Researcher: The target is a DUF2442 domain-containing protein from bacteria, and the binder is a nanobody. Residues are counted straight along each chain.
Target sequence: MLLSISKIDNLGAGKYLLTFNNGKSGTVDCTVLGNEEPAGVFNVLKQADFASKASLEHGTLTWPGELDVAPEYLYFLAFKAESDLQETFMAWGYRK
Starting nanobody sequence: QVQLVESGGGLVQAGGSLRLSCAVSGRTFIIDAVGWFRQAPGKEREFVATIKWSDGSTLYADSVKGRFTISRDTAKNMVFLQMNSLKIEDTALYYCAVIHKILRLRGGLESRYLYWGQGTQVTVSS

Backbone model:
Amino acid sequence: MLLSISKIDNLGAGKYLLTFNNGKSGTVDCTVLGNEEPAGVFNVLKQADFASKASLEHGTLTWPGELDVAPEYLYFLAFKAESDLQETFMAWGYRK
Amino acid sequence: QVQLVESGGGLVQAGGSLRLSCAVSGRTFIIDAVGWFRQAPGKEREFVATIKWSDGSTLYADSVKGRFTISRDTAKNMVFLQMNSLKIEDTALYYCAVIHKILRLRGGLESRYLYWGQGTQVTVSS
Repeated sequence: MLLSISKIDNLGAGKYLLTFNNGKSGTVDCTVLGNEEPAGVFNVLKQADFASKASLEHGTLTWPGELDVAPEYLYFLAFKAESDLQETFMAWGYRK
Repeated sequence: QVQLVESGGGLVQAGGSLRLSCAVSGRTFIIDAVGWFRQAPGKEREFVATIKWSDGSTLYADSVKGRFTISRDTAKNMVFLQMNSLKIEDTALYYCAVIHKILRLRGGLESRYLYWGQGTQVTVSS
């Protein structure tokens, strides 16, 4: 099944409760996404007011300027401590 | 941050061959795919070829199919473009570019490729 986000709840300050198409829900802090590109166009996500402006488009979070994030990475952020998912995250290349 | 450096460009006669290299450095774990684009003077940048990092699958523009081959060396973080049977119309500035596996831009030609090199010139003479 191709992973996608089915529902978002904006919690403010760049945080969202995300519901995925597999039925799982989890909270992510999208300001951490700015750390993926400290000097690039995505650095603006460090600003909580900008990070709070996402909408749900094409099955994932999308920000002004046509910036979006792979739903698999949002899933990783939401559930990275779950022991049953660690092999999945390694296979996705998000964890060593 | 990912940095890309192209090399291998130069002057070559029509019908000849040339091999371009793209060295990718920095946070290379974010590479989803690496592609080649080209831009001739006065023309829009056009897609040439791309290779998926995970499985090596490739896609080519119709204008280069059968003449150009893209390949990768994941251990050295290198991508190559072997260009055979070169034509005068292949003259262009050639760029390599990276699709980020996490962060994406939507939109036109450049939307999927987040990081770009400065380019290497290929000139095909008759």
Structures and binding effects alike are computed here, not measured; plausible as they look, they remain predictions. The first candidate carries the mutation R104G, in the CDR3 loop. What does R104 do before the change, and what follows?

Modeller: In the starting design, R104 pairs its backbone with that of the target's D68, a strand residue, while its side chain lies against D68 and forms a salt bridge with it. Predicted binding is reduced by R104G, so the arginine stays. The model gives no trustworthy placement for G104, so its new contacts can't be read. A likely reason is that glycine has no side chain with which to pack on D68 or answer its negative charge.

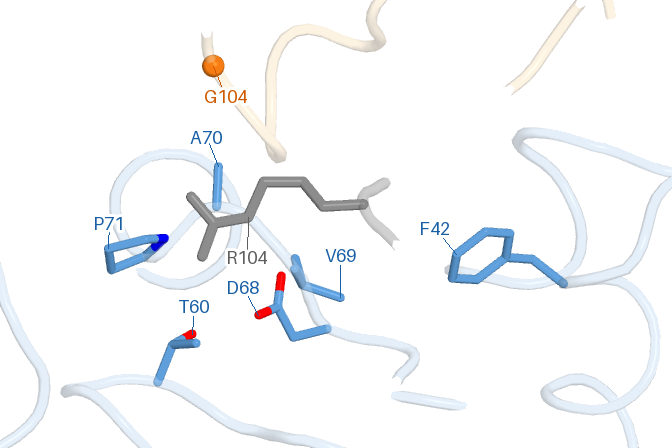
R104G laid onto the earlier design's pose, with the old side chain gray, the new one orange and the target's D68, V69 and A70 among the residues in blue. Here and below, any dashes link polar atoms that lie close in one sampled model; some don't hold up in repeat predictions, and the text doesn't count them.

Researcher: The next candidate has L105V, one position further along CDR3. What is leucine touching there?

Modeller: L105 sits in a greasy patch of the target, against V41, F42 and L67. The mutation is predicted to be beneficial, and L105V is carried forward into the best design so far. V105 keeps F42 and L67 but no longer reaches V41, and the binder's K101 loses its packing on the target's Y94. Valine is still hydrophobic, which suits the patch, but the contacts are fewer and don't explain the gain.

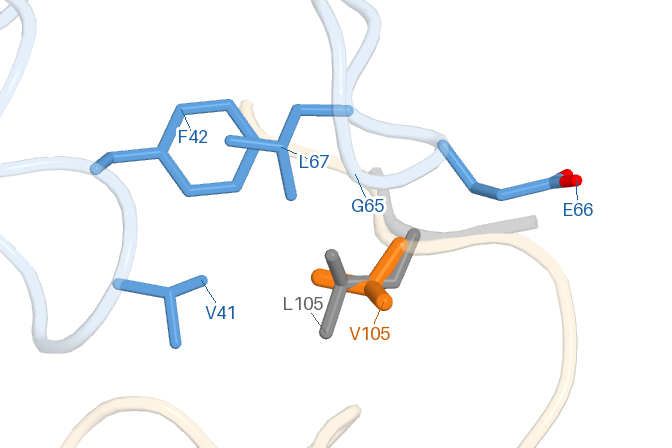
L105V beside the target's V41, F42 and L67.

Researcher: With V105 in place, consider R106S, also in CDR3. What is at stake at that position?

Modeller: Three contacts: R106 packs on the target's H58, makes a backbone-to-backbone hydrogen bond with E66, and forms a salt bridge with D68. The serine is predicted to diminish binding greatly, and the arginine is kept. No reliable position emerges for S106. Serine is short and uncharged, so it probably can't replace the attraction to D68.

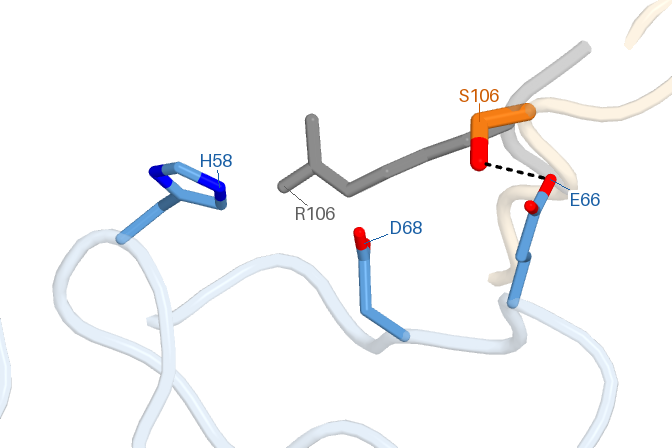
R106S near the target's H58, E66 and D68.

Researcher: Back at position 104, a candidate tries proline, R104P. Is the arginine's role the same now that V105 is present?

Modeller: Yes. R104 still has its backbone pairing with the target's D68, its packing there and its salt bridge. R104P is predicted to be strongly deleterious, and it is not adopted. The model can't place P104 with any confidence. Like glycine, proline offers no charge to meet D68, and its stiff ring may also suit this stretch of loop poorly.

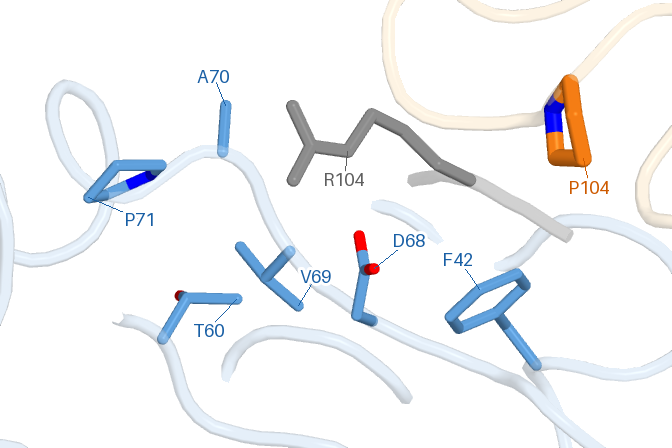
R104P laid onto the earlier design's pose, near the target's D68, V69 and A70.

Researcher: Next comes L103W, which swaps one hydrophobic side chain in CDR3 for a much larger one. Where does the leucine sit?

Modeller: L103 rests on the target's E37, in a loop, and F42, in a helix. Predicted binding is much reduced, so the leucine remains in the best design so far. W103 has no dependable pose. Since tryptophan is hydrophobic too, its extra bulk is the more likely problem, though without a pose that is only an inference.

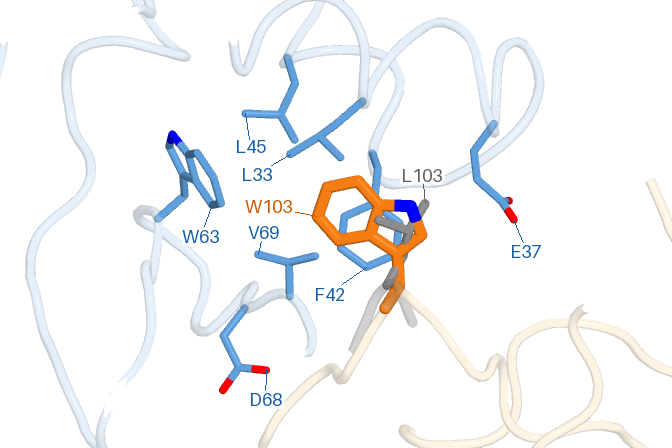
L103W near the target's E37, F42 and V69.

Researcher: Another candidate revisits position 106 with R106Y. How does a large aromatic side chain fare where arginine stood?

Modeller: The arginine it replaces packs on the target's H58, bonds through its backbone to E66 and pairs its charge with D68. Tyrosine is predicted to diminish binding by a wide margin, and R106 stays. Where Y106 would settle is unclear. Tyrosine has size but no positive charge, so bulk alone doesn't seem to make up for the arginine, a reading that also fits the result with serine.

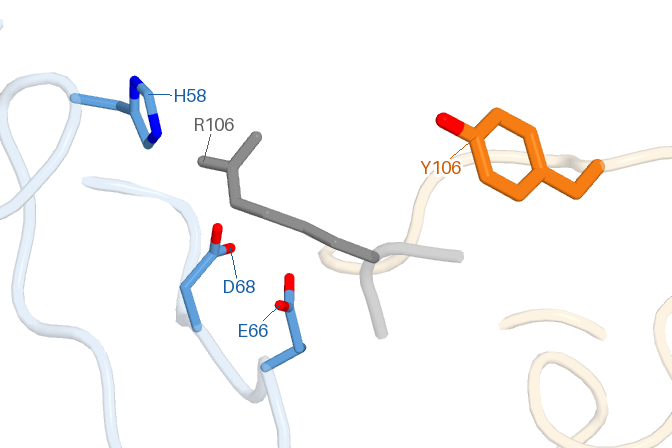
R106Y laid onto the earlier design's pose, near the target's H58, E66 and D68.

Researcher: What about Y115W, at the far end of CDR3?

Modeller: In the best design so far, Y115 packs on P38 and A39, both in a loop of the target. Tryptophan there is predicted to be deleterious, though less severely than several of the changes above, and Y115 is retained. The prediction doesn't fix W115 in a position that can be trusted. The larger ring system may simply be too big for this spot.

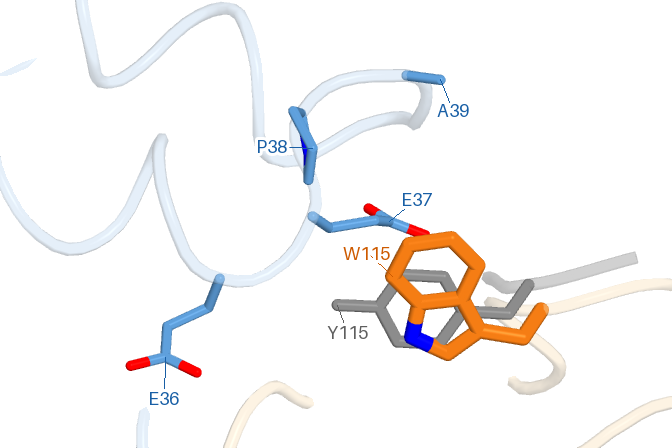
Y115W near the target's E37, P38 and A39.

Researcher: Position 103 comes up again with L103R. There is an acidic residue nearby, so what does a positive charge do?

Modeller: L103 touches that acidic residue, the target's E37, and also the aromatic ring of F42. Predicted binding is greatly reduced, and the mutation is left out. R103 gets no convincing placement, so there is no sign of a salt bridge with E37. A charged side chain is probably a poor substitute for leucine beside F42.

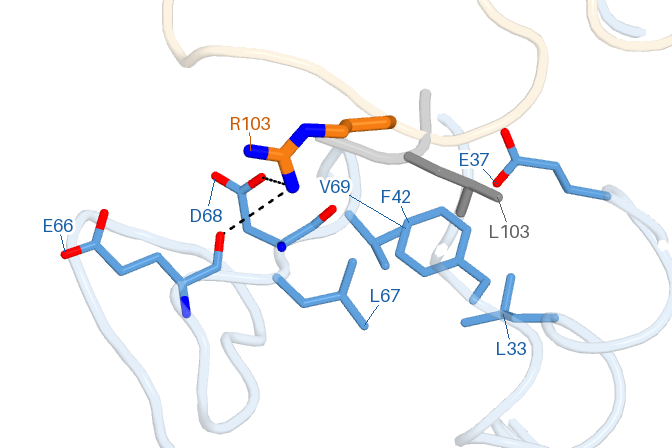
L103R near the target's E37, F42 and D68.

Researcher: The next candidate puts arginine at a neighbouring CDR3 position, I102R. What does the isoleucine contribute?

Modeller: I102 packs on two of the target's aromatic residues, Y73 and Y94, while its backbone pairs with that of A70. I102R is predicted to weaken binding severely, and I102 holds its place. The model leaves R102 without a settled pose. Arginine's charge may suit these surroundings badly, even though the target's E36 is not far away.

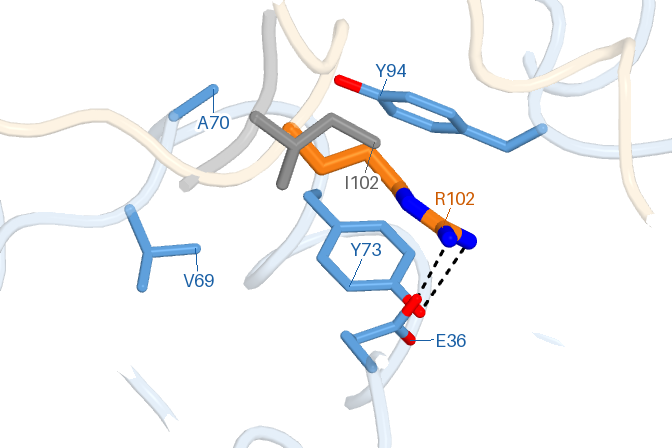
I102R near the target's E36, A70, Y73 and Y94.

Researcher: And a small, polar, uncharged residue at the same position, I102S?

Modeller: It replaces the same isoleucine, with its packing on the target's Y73 and Y94 and its backbone bond to A70. Predicted binding is essentially unchanged, so I102S isn't carried forward. S102 keeps all of those contacts and adds a hydrogen bond to Y94. The binder's L103 also gains packing on the target's V69 and Y73, whereas V105 lets go of F42. These gains and losses may roughly cancel.

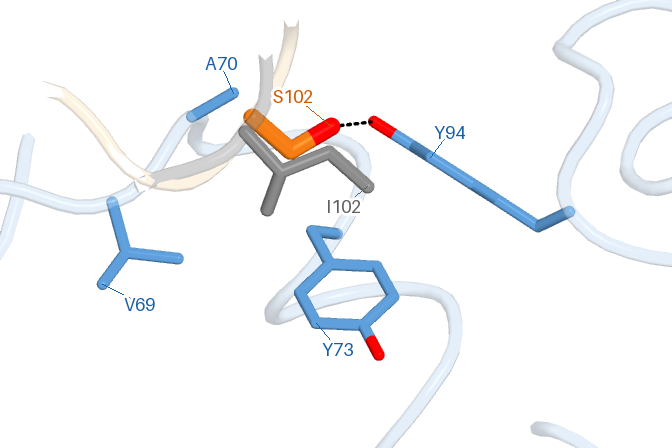
I102S near the target's A70, Y73 and Y94.

Researcher: One more candidate at this position has I102W. How does tryptophan compare with the isoleucine?

Modeller: The starting point is again packing on the target's Y73 and Y94 plus the backbone bond to A70. I102W is predicted to boost binding, and it joins L105V in the best design so far. W102 retains every one of those contacts, and adds both packing on and a hydrogen bond to the target's E36. V105 again loses F42. A broad aromatic side chain probably helps by covering more of this tyrosine-rich surface.

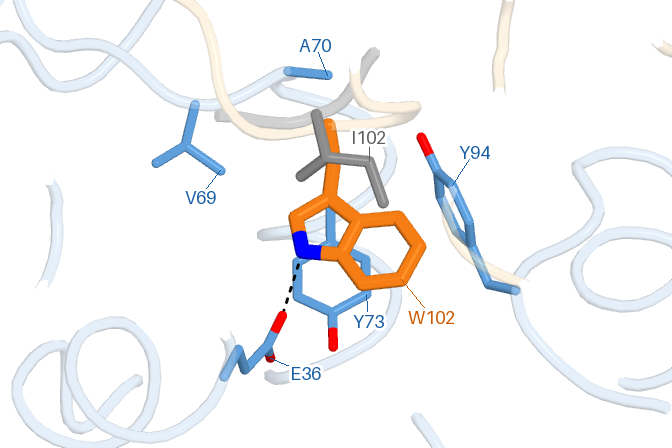
I102W near the target's E36, A70, Y73 and Y94.

Researcher: With W102 and V105 both present, a candidate has L103Q. What is the leucine touching in this background?

Modeller: The target's E37 and F42, as before. Glutamine is predicted to be highly deleterious, and L103 stays. No firm pose is found for Q103. Glutamine is similar in length to leucine but polar, which suggests that the hydrophobic character of the side chain matters next to F42.

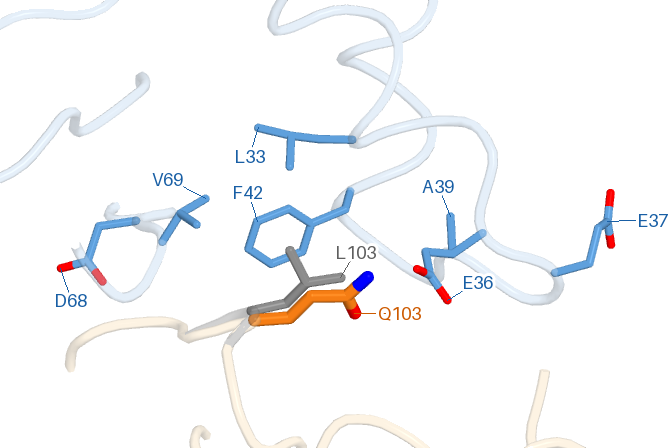
L103Q near the target's E37, F42 and V69.

Researcher: R104Y returns to the position facing D68. What does tyrosine do there?

Modeller: In this background R104 packs on the target's A70 as well as D68, and keeps its backbone pairing and salt bridge with D68. The change is predicted to be neutral, so the arginine is kept. Y104 preserves the backbone pairing and packs on D68, V69 and A70, but the salt bridge is gone. Elsewhere, W102 loses its packing on the target's E36, and Y115 its packing on E37. Tyrosine's wider packing may offset the missing charge.

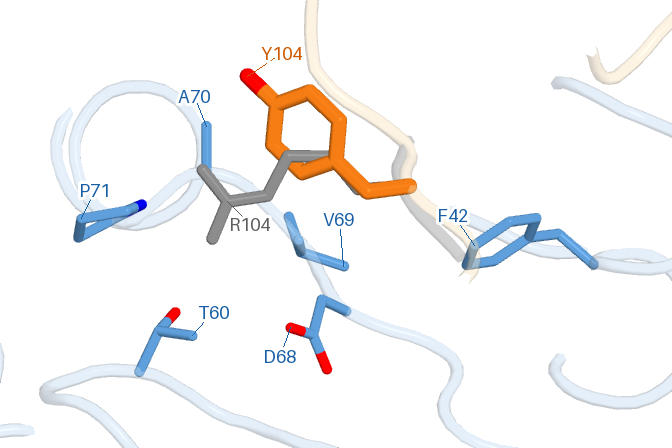
R104Y near the target's D68, V69 and A70.

Researcher: Y115F removes only a hydroxyl group. Does that hydroxyl matter?

Modeller: Y115 now both hydrogen-bonds to the target's E37 and packs on it. Predicted binding stays level without the hydroxyl, and Y115 is left as it is. F115 still packs on E37 but makes no hydrogen bond. The aromatic ring thus seems to count for more here than the polar group.

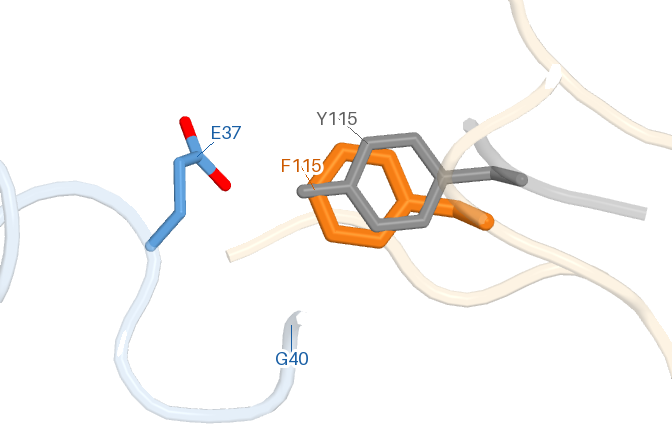
Y115F near the target's E37 and G40.

Researcher: The following candidate is R104S. How does serine do where arginine and tyrosine have both been modelled?

Modeller: It takes the place of an arginine that packs on the target's D68 and A70, pairs with D68 through its backbone and forms a salt bridge with it. Predicted binding drops sharply, and serine is not taken up. S104 can't be positioned reliably. It has neither arginine's charge nor tyrosine's broad surface, which would fit the outcomes of all the changes at this position.

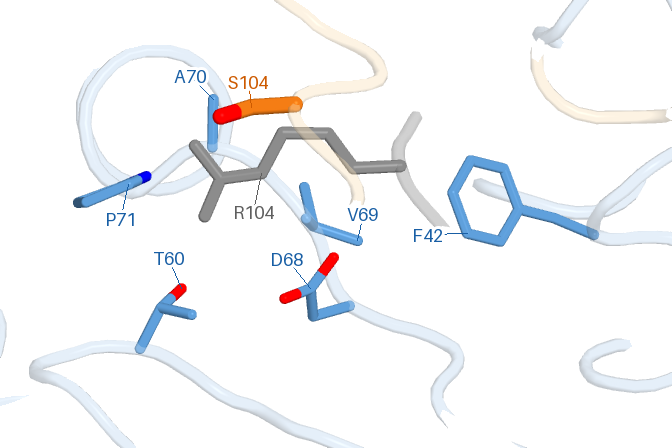
R104S near the target's D68, V69 and A70.

Researcher: L103H puts a polar ring at position 103. What is the result there?

Modeller: The leucine's partners are still the target's E37 and F42. Histidine is predicted to diminish binding heavily, so L103 survives once more. The model offers no secure placement for H103. Histidine is ring-shaped but polar, and probably meets F42 less favourably than leucine does.

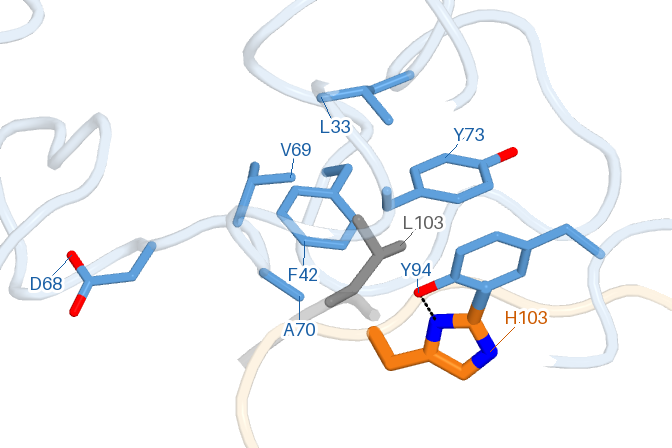
L103H near the target's F42, V69 and Y73.

Researcher: Now a move to CDR1, with D32L. Does D32 reach the target at all?

Modeller: It has no steady contact with the target. Even so, D32L is predicted to be beneficial, and it is carried forward alongside L105V and I102W. L32 makes no steady target contact either, so the interface doesn't explain the improvement. The swap removes a negative charge and adds a hydrophobic side chain, but which of these matters, if either, can't be told.

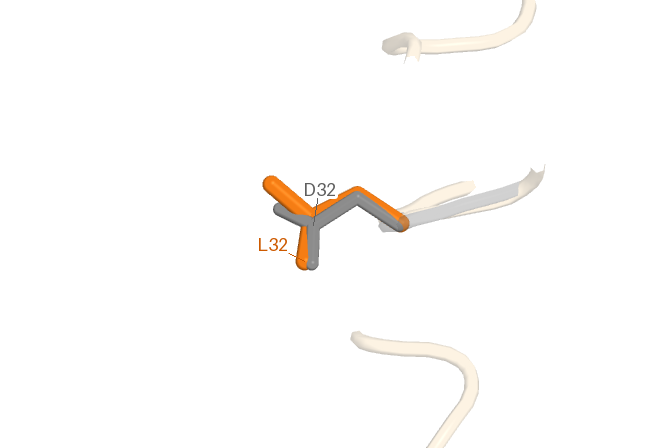
D32L in CDR1, with no target residue close enough to be drawn.

Researcher: V34A is in the same loop. What does trimming that valine do?

Modeller: V34, too, has no steady contact with the target. Predicted binding is nevertheless cut severely, and the valine is kept. A34 has no pose worth trusting, and the contacts give no explanation. One possibility is that the smaller side chain supports the binder's own loop less well.

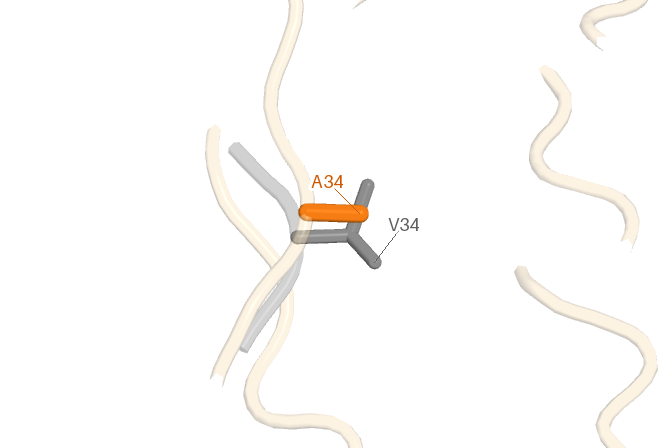
V34A in CDR1, with no target residue close enough to be drawn.

Researcher: Which design is the overall best, then?

Modeller: The one that combines L105V, I102W and D32L. Its predicted binding is far better than the starting design's, and its modelled interface is held with moderate confidence.
Final nanobody sequence: QVQLVESGGGLVQAGGSLRLSCAVSGRTFIILAVGWFRQAPGKEREFVATIKWSDGSTLYADSVKGRFTISRDTAKNMVFLQMNSLKIEDTALYYCAVIHKWLRVRGGLESRYLYWGQGTQVTVSS

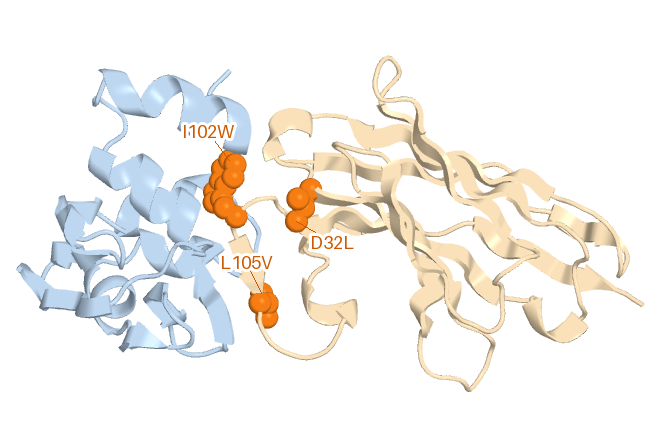
The whole final complex, with the target pale blue, the binder pale orange and the side chains that differ from the start shown as orange spheres.

Researcher: What does this target want from a binder?

Modeller: The predictions favor a CDR3 that lays a run of backbone bonds along the target's E66, D68 and A70, with side chains matched to what lies around them. Position 102 favors a broad aromatic: tryptophan covers the target's E36, Y73 and Y94, serine merely holds level with isoleucine, and arginine is best avoided. Position 103 favors leucine, against E36, E37 and F42; larger, charged and polar replacements all fare badly.

Position 104 favors a side chain with real reach over D68. Arginine and tyrosine come out alike, while glycine, serine and proline do not keep up. Position 106 favors arginine, which meets H58 and D68; neither serine nor tyrosine stands in for it. Position 115 favors a single aromatic ring on E37, tyrosine or phenylalanine, rather than tryptophan.

Researcher: And the positions that are less clear?

Modeller: Valine at 105 and leucine at 32 are each favored over the original residue, but for reasons the contacts don't show, and only one replacement is modelled at each. V34 is better left alone, although it doesn't touch the target. R27 in CDR1 forms a salt bridge with the target's E36, and K101 in CDR3 bonds to the backbone of G93. Neither is varied here, so keeping them is a sensible default, not a tested lesson.